# Nanobody variants against a bacterial response regulator

The target was a response regulator from Pseudomonadota.

Target sequence: TETVHNDTDRVERILVVDDDVRLRTLLQRFLEDKGLVVKTAHDATQMDRLLQRELFSLIVLDFMLPMEDGLSICRRLRQSNIDTPIIM

Starting nanobody, numbered sequentially along the chain: EVQLVESGGGLVQPGGSLRLSCAASGFTHPVVELAWYRQAPGKGRELVAGILLGAFIDYADSVKGRFTISRDNAKNTLYLQMNSLRPEDTAVYYCAAETLDKAGDKIYSHWGQGTLVTVSS

Here is the predicted structure of the unmutated complex.
């Protein structure tokens, strides 16, 4: 409905979760060039810490993280009532 | 091969409306952005509207409230509804897509050939 890139009230915040440093860097640069604020996490533990302290408009989640796969992460986040949209 | 084919351009009077379509095919990587750009004579190419990550829609200030970007995932088609057209909207309008090659750690840009919109009395 309404655009999320808006100069008036807030800047949209994206969390990128991926264990590949090159991909995290690429996505961060790409999304920041489009005007988003991007935070990155290399695993689910870092992701969980950020989610406890910050609000995000979207989570970009790697399907194949080393310790816990993306589907398992999605299920447990929803069970914890975290409704942030997730894309893989 | 990625193909982006625009249609719907034409001649219209100020205050009129047009709907642009972009038929997309051939993507082999996830699409991270779909957008409309335009290039007026003697000017550089500028963003008109984009859908980033399927979620974040952005409009150039000059078109906010007049243009609406949308997509039909079933038809793999991107649209631009242009209302209250002005002479300054005259330009060639291009469909663009950016795709992410995870294995190659690259983002590729793909462009259509453009469709001309002329707003003149």
């Amino acid at each position: 409905t309404e655009t999320v890139h808006n100069d008036t009230d807030r800047v949209e915040r994206i969390l990128v979760v991926d264990d590949d440093v090159r991909l995290r860097t690429l996505l961060q640069r790409f999304l920041e060039d489009k005007g988003l604020v991007v935070k990155t996490a290399h695993d689910a533990t870092q992701m969980d810490r950020l989610l406890q302290r910050e609000l995000f408009s979207l989570i970009v989640l790697d399907f194949m993280l080393p310790m816990e796969d993306g589907l398992s992460i999605c299920r447990r986040l929803r069970q914890s009532n975290i409704d942030t949209p997730i894309i893989m | 091969e990625v193909q982006l084919v625009e249609s719907g351009g034409g001649l219209v009077q100020p205050g009129g409306s047009l709907r642009l379509s972009c038929a997309a095919s051939g993507f082999t990587h996830p699409v991270v952005e779909l957008a409309w750009y335009r290039q007026a004579p003697g000017k550089g190419r500028e963003l008109v509207a984009g859908i980033l990550l399927g979620a974040f829609i952005d409009y150039a200030d000059s078109v906010k409230g007049r243009f609406t970007i949308s997509r039909d995932n079933a038809k793999n088609t991107l649209y631009l509804q242009m209302n209250s057209l002005r002479p300054e909207d005259t330009a060639v309008y291009y469909c663009a897509a950016e795709t992410l090659d995870k294995a190659g750690d690259k983002i590729y840009s793909h462009w259509g050939q453009g469709t001309l919109v002329t707003v003149s009395s």

Every structure here was computed, and every binding outcome was a prediction from those models rather than a measurement.

## 1. L52E, F56R and K106I

We began with L52E, F56R and K106I. In the binder's CDR2 loop, L52 lay against target F30, L31, K34 and L36, while F56 covered target E12, I14, L36, S57 and L58. In CDR3, K106 grazed target L26.

For this binder, the replacements severely hindered predicted binding. No reliable docking emerged, plausibly because two charges now faced a largely hydrophobic surface. The starting design remained the current lead.

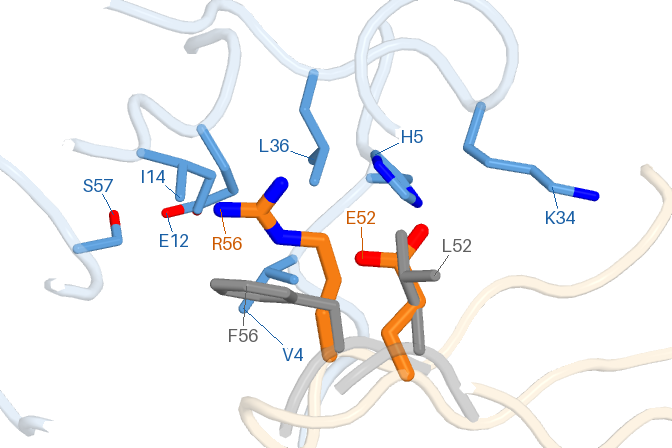
F56R and L52E on the earlier pose, with old side chains gray, new ones orange, and target residues including I14, K34 and L36 blue. Throughout, dashed lines are the polar contacts of just the one model drawn; the text goes by what most predictions agree on, which may be fewer bonds.

## 2. E33T, L52D and K106F

Next came E33T, L52D and K106F. Binder E33, in CDR1, formed a salt bridge with target K34, which binder L52 also touched. Binder K106 sat at the interface's edge.

In this variant, predicted recognition was far poorer than in the current lead. The complex had no dependable arrangement. A charge at hydrophobic position 52 was a likely cause, although the replacements were not separated.

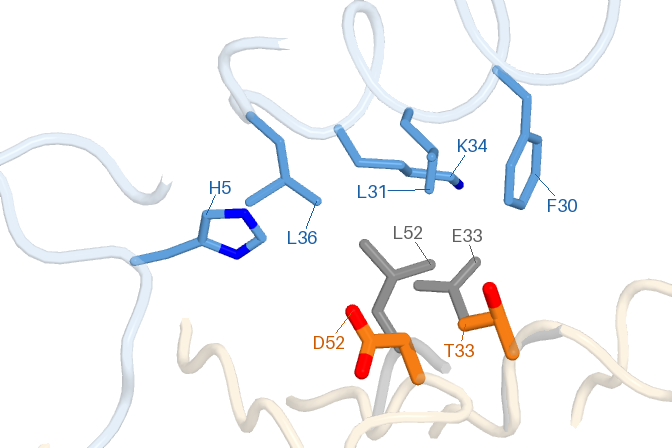
L52D and E33T on the earlier pose, near target F30, L31, K34 and L36.

## 3. E33Y, L100F and I107L

Here E33Y changed that same partner of target K34. L100F and I107L changed two CDR3 residues lying along a target helix, the first on its L23 and L27, the second on its L26 and F30.

Against the current lead, the computed outcome was strongly negative. The binder could not be placed with confidence, perhaps because the new rings crowded the helix.

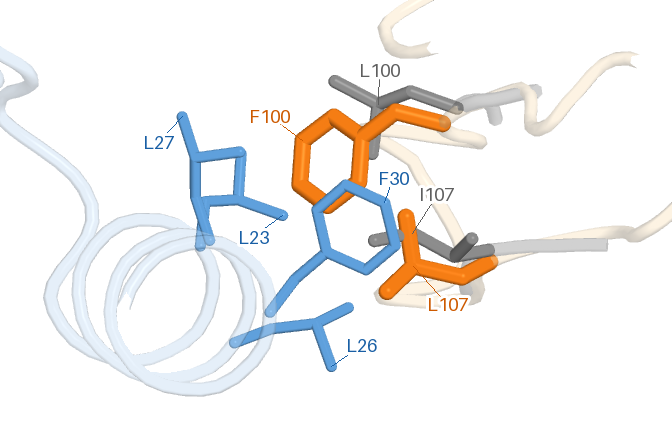
L100F and I107L beside target L23, L26, L27 and F30.

## 4. V32L

V32L added a single carbon in CDR1, where the binder's valine rested on target F30.

In the model, this rendered the binder stickier toward the target. Leucine kept that contact and also reached target L27, suggesting that its extra length covered more of the helix's hydrophobic face. This variant became the current lead.

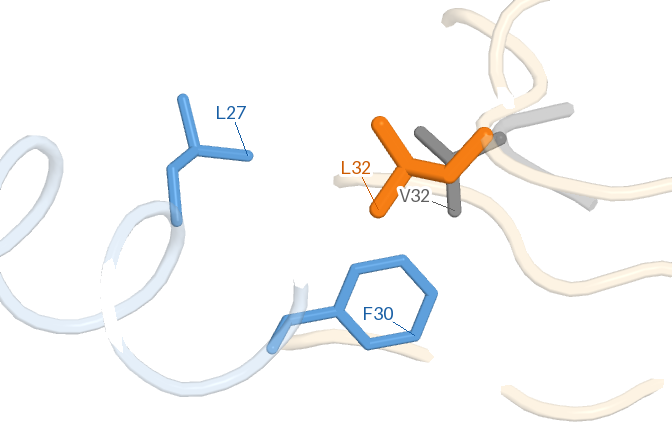
V32L beside target L27 and F30.

## 5. L52M

L52M put a flexible, unbranched side chain where the binder's leucine met target F30, L31, K34 and L36.

In this variant, predicted recognition was poorer. Methionine held target K34 and L36 but lost F30 and L31, although binder L53 picked up target I14. Hydrophobicity alone was apparently not enough, and leucine's branched shape seemed to fit better. Leucine stayed.

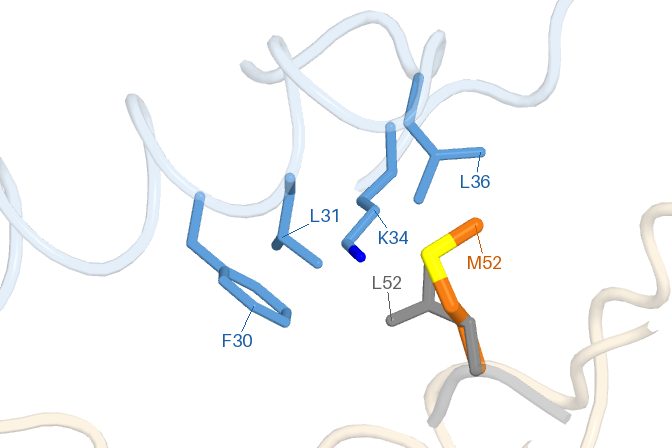
L52M among target F30, L31, K34 and L36.

## 6. L32Q, F56Y and D105K

L32Q changed the binder's contact with target L27 and F30, and F56Y added a hydroxyl to the ring over target I14 and L58. D105K reversed a CDR3 charge that sat against target R22 and near the like-charged D20.

For this binder, the combination greatly hindered predicted binding. No trustworthy complex formed. Any benefit from reversing the charge may have been outweighed by making two hydrophobic contacts more polar.

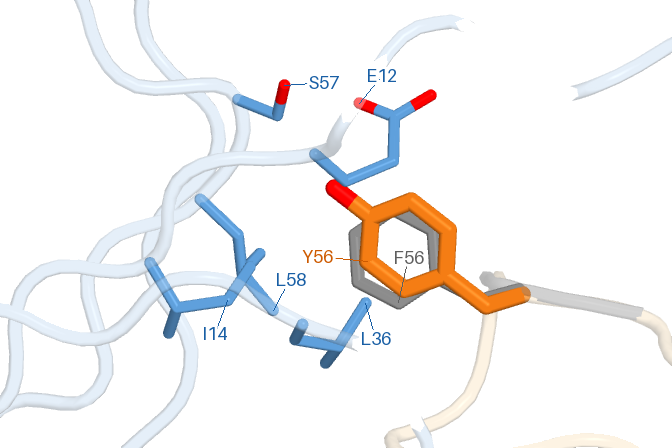
F56Y on the earlier pose, near target I14, L36 and L58.

## 7. L32F, L100D and K102Y

Then came L32F, L100D and K102Y. Binder L32 touched target L27 and F30, and binder L100 touched target L23 and L27. In the current lead, K102 leaned on target L23 and paired with target D62.

Modelled recognition was far poorer than in the current lead, with no convincing placement. Aspartate facing leucines was one suspect, but the bulkier residue at 32 or the lost salt bridge could also have mattered.

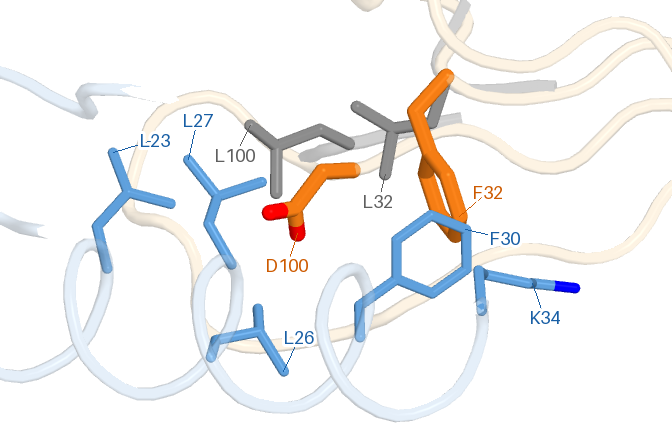
L32F and L100D on the earlier pose, beside target L23, L27 and F30.

## 8. F56Y, Y59N and E98Y

This variant combined F56Y, Y59N and E98Y. Binder F56 covered the patch around target I14, while binder Y59 had no lasting contact. In CDR3, E98 touched target F30 and formed a salt bridge with target K34.

The computed outcome was strongly negative against the current lead, and the docking was uncertain. Both variants containing F56Y had now fared badly, hinting that the patch disliked a hydroxyl, though neither isolated it.

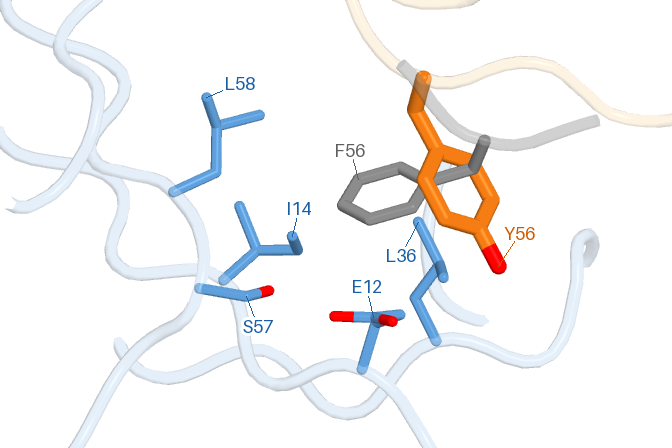
F56Y with target E12, I14, L36, S57 and L58.

## 9. L100Y

L100Y, on its own, replaced the binder leucine resting on target L23 and L27.

It left the modelled binder less sticky than the current lead. Yet tyrosine kept both contacts and added a hydrogen bond to target D18, so the contacts did not explain the loss. Possibly a large, flat ring fitted this stretch of helix less comfortably.

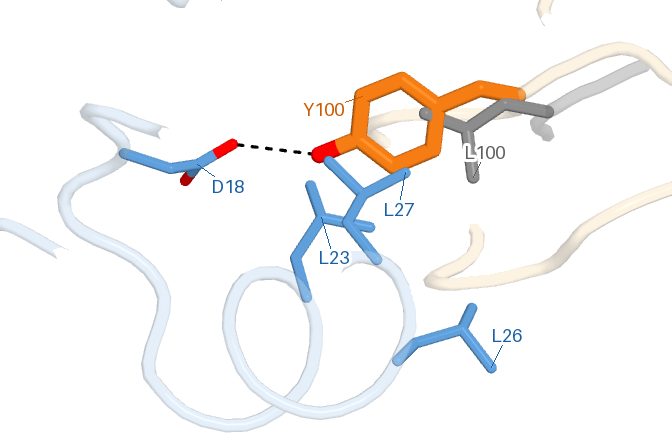
L100Y near target D18, L23 and L27.

## 10. L52Q, Y59N and K106W

Of L52Q, Y59N and K106W, only the first changed a well-packed binder residue, the leucine beside target F30 and L31. The other two positions had little or no contact.

Predicted recognition was much poorer than in the current lead, and the binder found no reliable position. Glutamine carried no charge, so polarity at 52 may have been trouble enough, though its companions could have contributed.

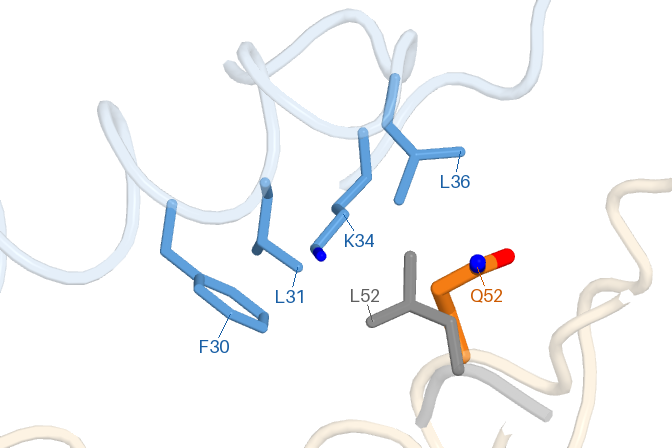
L52Q among target F30, L31, K34 and L36.

## 11. D58S, L100V and D105G

D58S, L100V and D105G all shortened binder side chains. D58, in CDR2, had no persistent contact in the current lead. Binder L100 lay on target L23 and L27, and binder D105 on target R22, close to D20.

For this binder, the set helped predicted binding. Serine remained unengaged, valine only brushed target L23, L26 and L27, and glycine skimmed target R22 and L26. Relief of repulsion from target D20 was a plausible reason, but no variant isolated it. All three replacements entered the current lead.

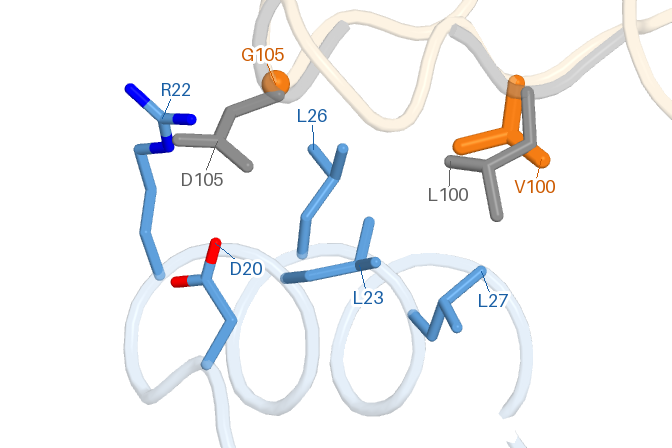
L100V and D105G near target D20, R22, L23, L26 and L27.

## 12. Y59M

Y59M exchanged a CDR2 tyrosine that now just grazed target H5.

Predicted recognition was about equal to that of the current lead. Methionine made no consistent contact, which suggested that this position contributed little. Tyrosine was kept.

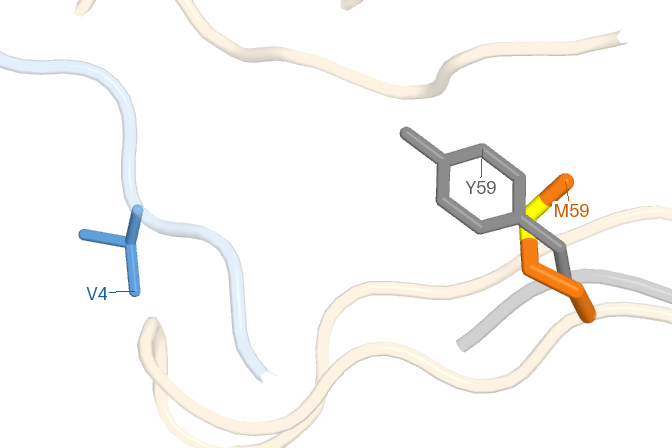
Y59M with target V4.

## 13. F56D

F56D put a small acid in place of the binder ring spanning target E12, I14, L36, S57 and L58.

Against the current lead, the computed outcome was negative. The binder shifted, and aspartate formed a salt bridge with target R10, touched target V11 and hydrogen-bonded to its backbone. Those new polar interactions apparently could not repay the loss of the ring's broad packing.

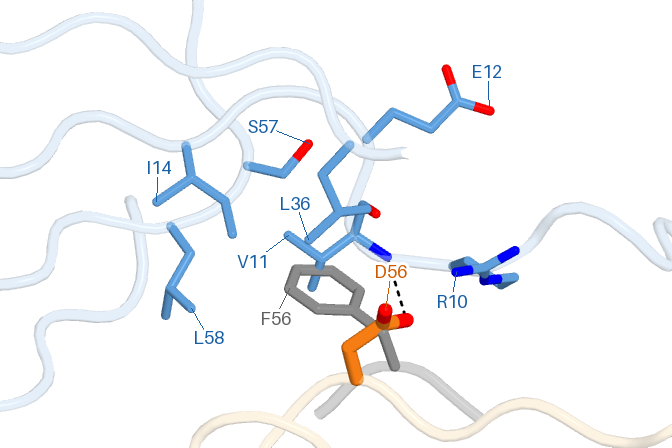
F56D with target R10, V11, I14, L36 and L58.

## 14. L53F, G104N and I107P

Next were L53F, G104N and I107P. In CDR2, L53 reached target L31, L58 and I87. In CDR3, G104 skimmed target R22, and I107 lay on target L26 and F30.

Together they made the modelled binder far less sticky than the current lead. Phenylalanine added target L27 and V60, binder V100 settled against target L26, and asparagine stayed peripheral. But the binder moved: its proline lacked the contact with target F30, its L52 lost target L36, and its E98 lost the bridge to target K34. The larger ring or the proline's constrained backbone may have forced that shift.

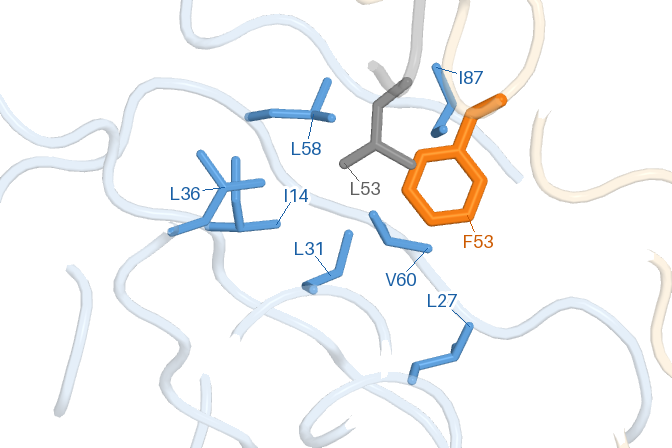
L53F among target L27, L31, L58, V60 and I87.

## 15. E33Q, A103E and G104E

E33Q neutralized one of the binder's salt-bridge partners for target K34. A103E and G104E placed acids at CDR3 positions that only brushed target R22.

In this variant, predicted recognition was intact, with no gain, so the current lead stood. Glutamine still lay against target K34, and both glutamates remained marginal. The charge at 33 seemed dispensable, at least with binder E98 present.

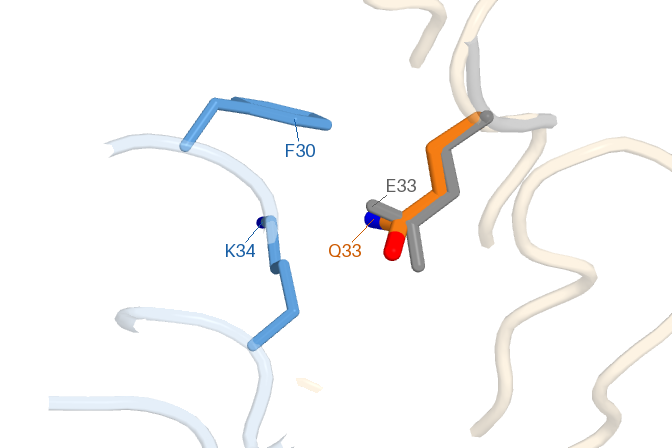
E33Q beside target F30 and K34.

## 16. L52Q, L53I and V100F

L52Q and L53I changed the neighbouring binder leucines that shared target L31. V100F enlarged a residue in light contact with target L23, L26 and L27.

For this binder, the trio hindered predicted binding and was not kept. Isoleucine preserved the contacts at 53, and phenylalanine pressed on all three helix leucines, but glutamine retained only target K34. Lost hydrophobic packing at 52 again offered a likely explanation.

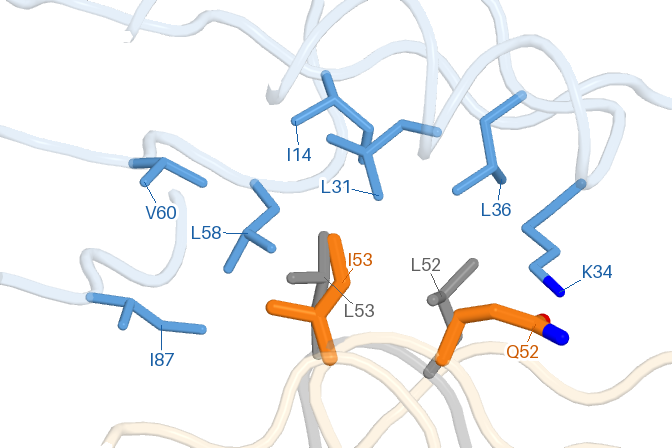
L53I and L52Q near target L31, K34, L36, L58 and I87.

## 17. V100L, G104A and G105V

V100L, G104A and G105V each enlarged a CDR3 residue. The old valine lightly touched target L23, L26 and L27. Both glycines grazed target R22, and the second also grazed target L26.

Predicted recognition improved over the current lead. The restored leucine rested on target L27, alanine had no stable contact, and the new valine nestled against target R22, L23 and L26. Position 105 may have gained packing without regaining an unfavorable charge, though the credit could not be divided. This variant became the current lead.

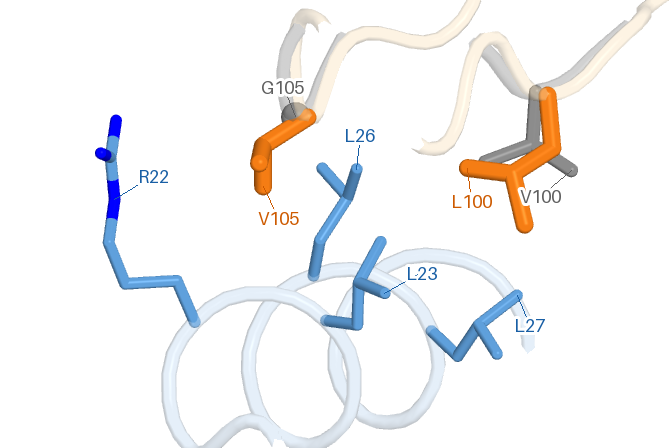
V100L and G105V beside target R22, L23, L26 and L27.

## 18. K106D

K106D reversed the charge of a binder residue that scarcely reached target L26.

Against the current lead, the computed outcome was essentially flat. Aspartate made the same glancing contact, suggesting that charge mattered little at this edge. Lysine stayed.

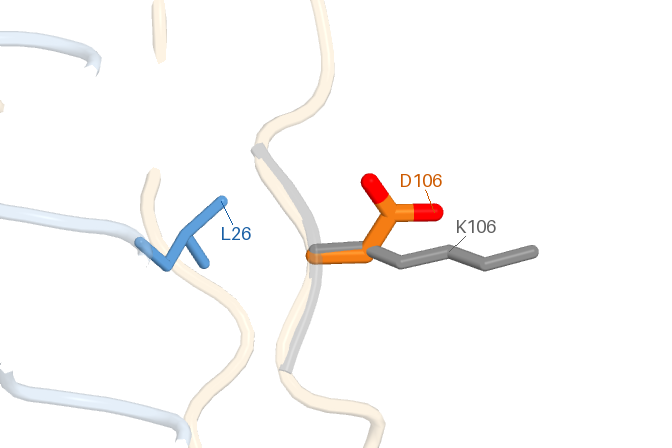
K106D beside target L26.

## 19. E98S, K102R and A103E

E98S, K102R and A103E all fell in CDR3. Binder E98 touched target F30 and bridged to target K34, binder K102 lay on target L23, and binder A103 had no regular partner.

The replacements left the modelled binder about as sticky as before, and were not carried forward. Serine kept target F30 but lost the bridge, while glutamate stayed unengaged. Arginine kept target L23 and gained salt bridges to target D18 and D62. Either the gains and losses cancelled, or these charge pairs mattered little.

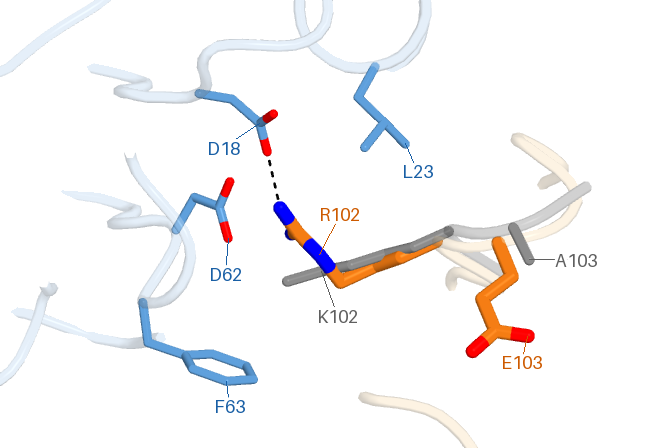
K102R and A103E near target D18, L23 and D62.

## The resulting design and what the predictions favored

The best design overall was variant 17, predicted to bind far better than the start, with moderate confidence in its modelled interface. It carried V32L, D58S, G104A and D105V, with position 100 back at leucine.

Final sequence: EVQLVESGGGLVQPGGSLRLSCAASGFTHPVLELAWYRQAPGKGRELVAGILLGAFISYADSVKGRFTISRDNAKNTLYLQMNSLRPEDTAVYYCAAETLDKAAVKIYSHWGQGTLVTVSS

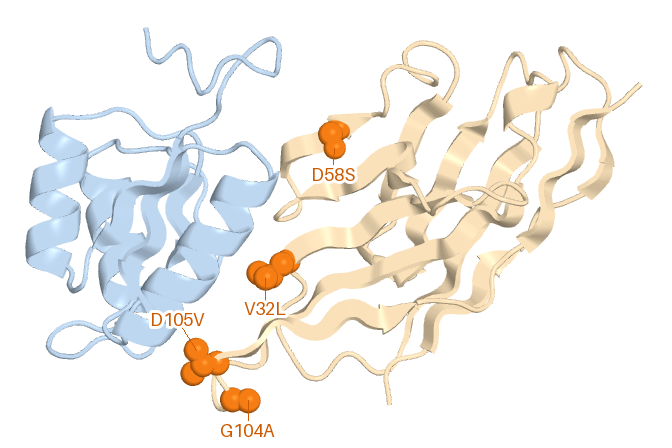
The final complex, with the target pale blue, the binder pale orange and side chains differing from the start as orange spheres.

So what did this target want? The predictions favored well-fitted hydrophobic side chains. In CDR2, that meant leucine at 52 against target F30, L31 and L36, leucine at 53 against target L31, L58 and I87, and phenylalanine at 56 over target I14, L36 and L58. Along the target helix from R22 to F30, they favored aliphatic binder residues: leucine at 32 and 100, valine at 105 and isoleucine at 107. Support at 53, 105 and 107 came only from combined replacements.

Binder E33 and E98 paired with target K34, but each could be given up in one combination while the other remained. Binder positions 59 and 106 also tolerated change.

The predictions argued against polar or charged residues at 52, charge at 56, aromatic rings at 100, and probably an acid at 105 near target D20. Above all, they favored preserving the hydrophobic fit over adding hydrogen bonds or salt bridges.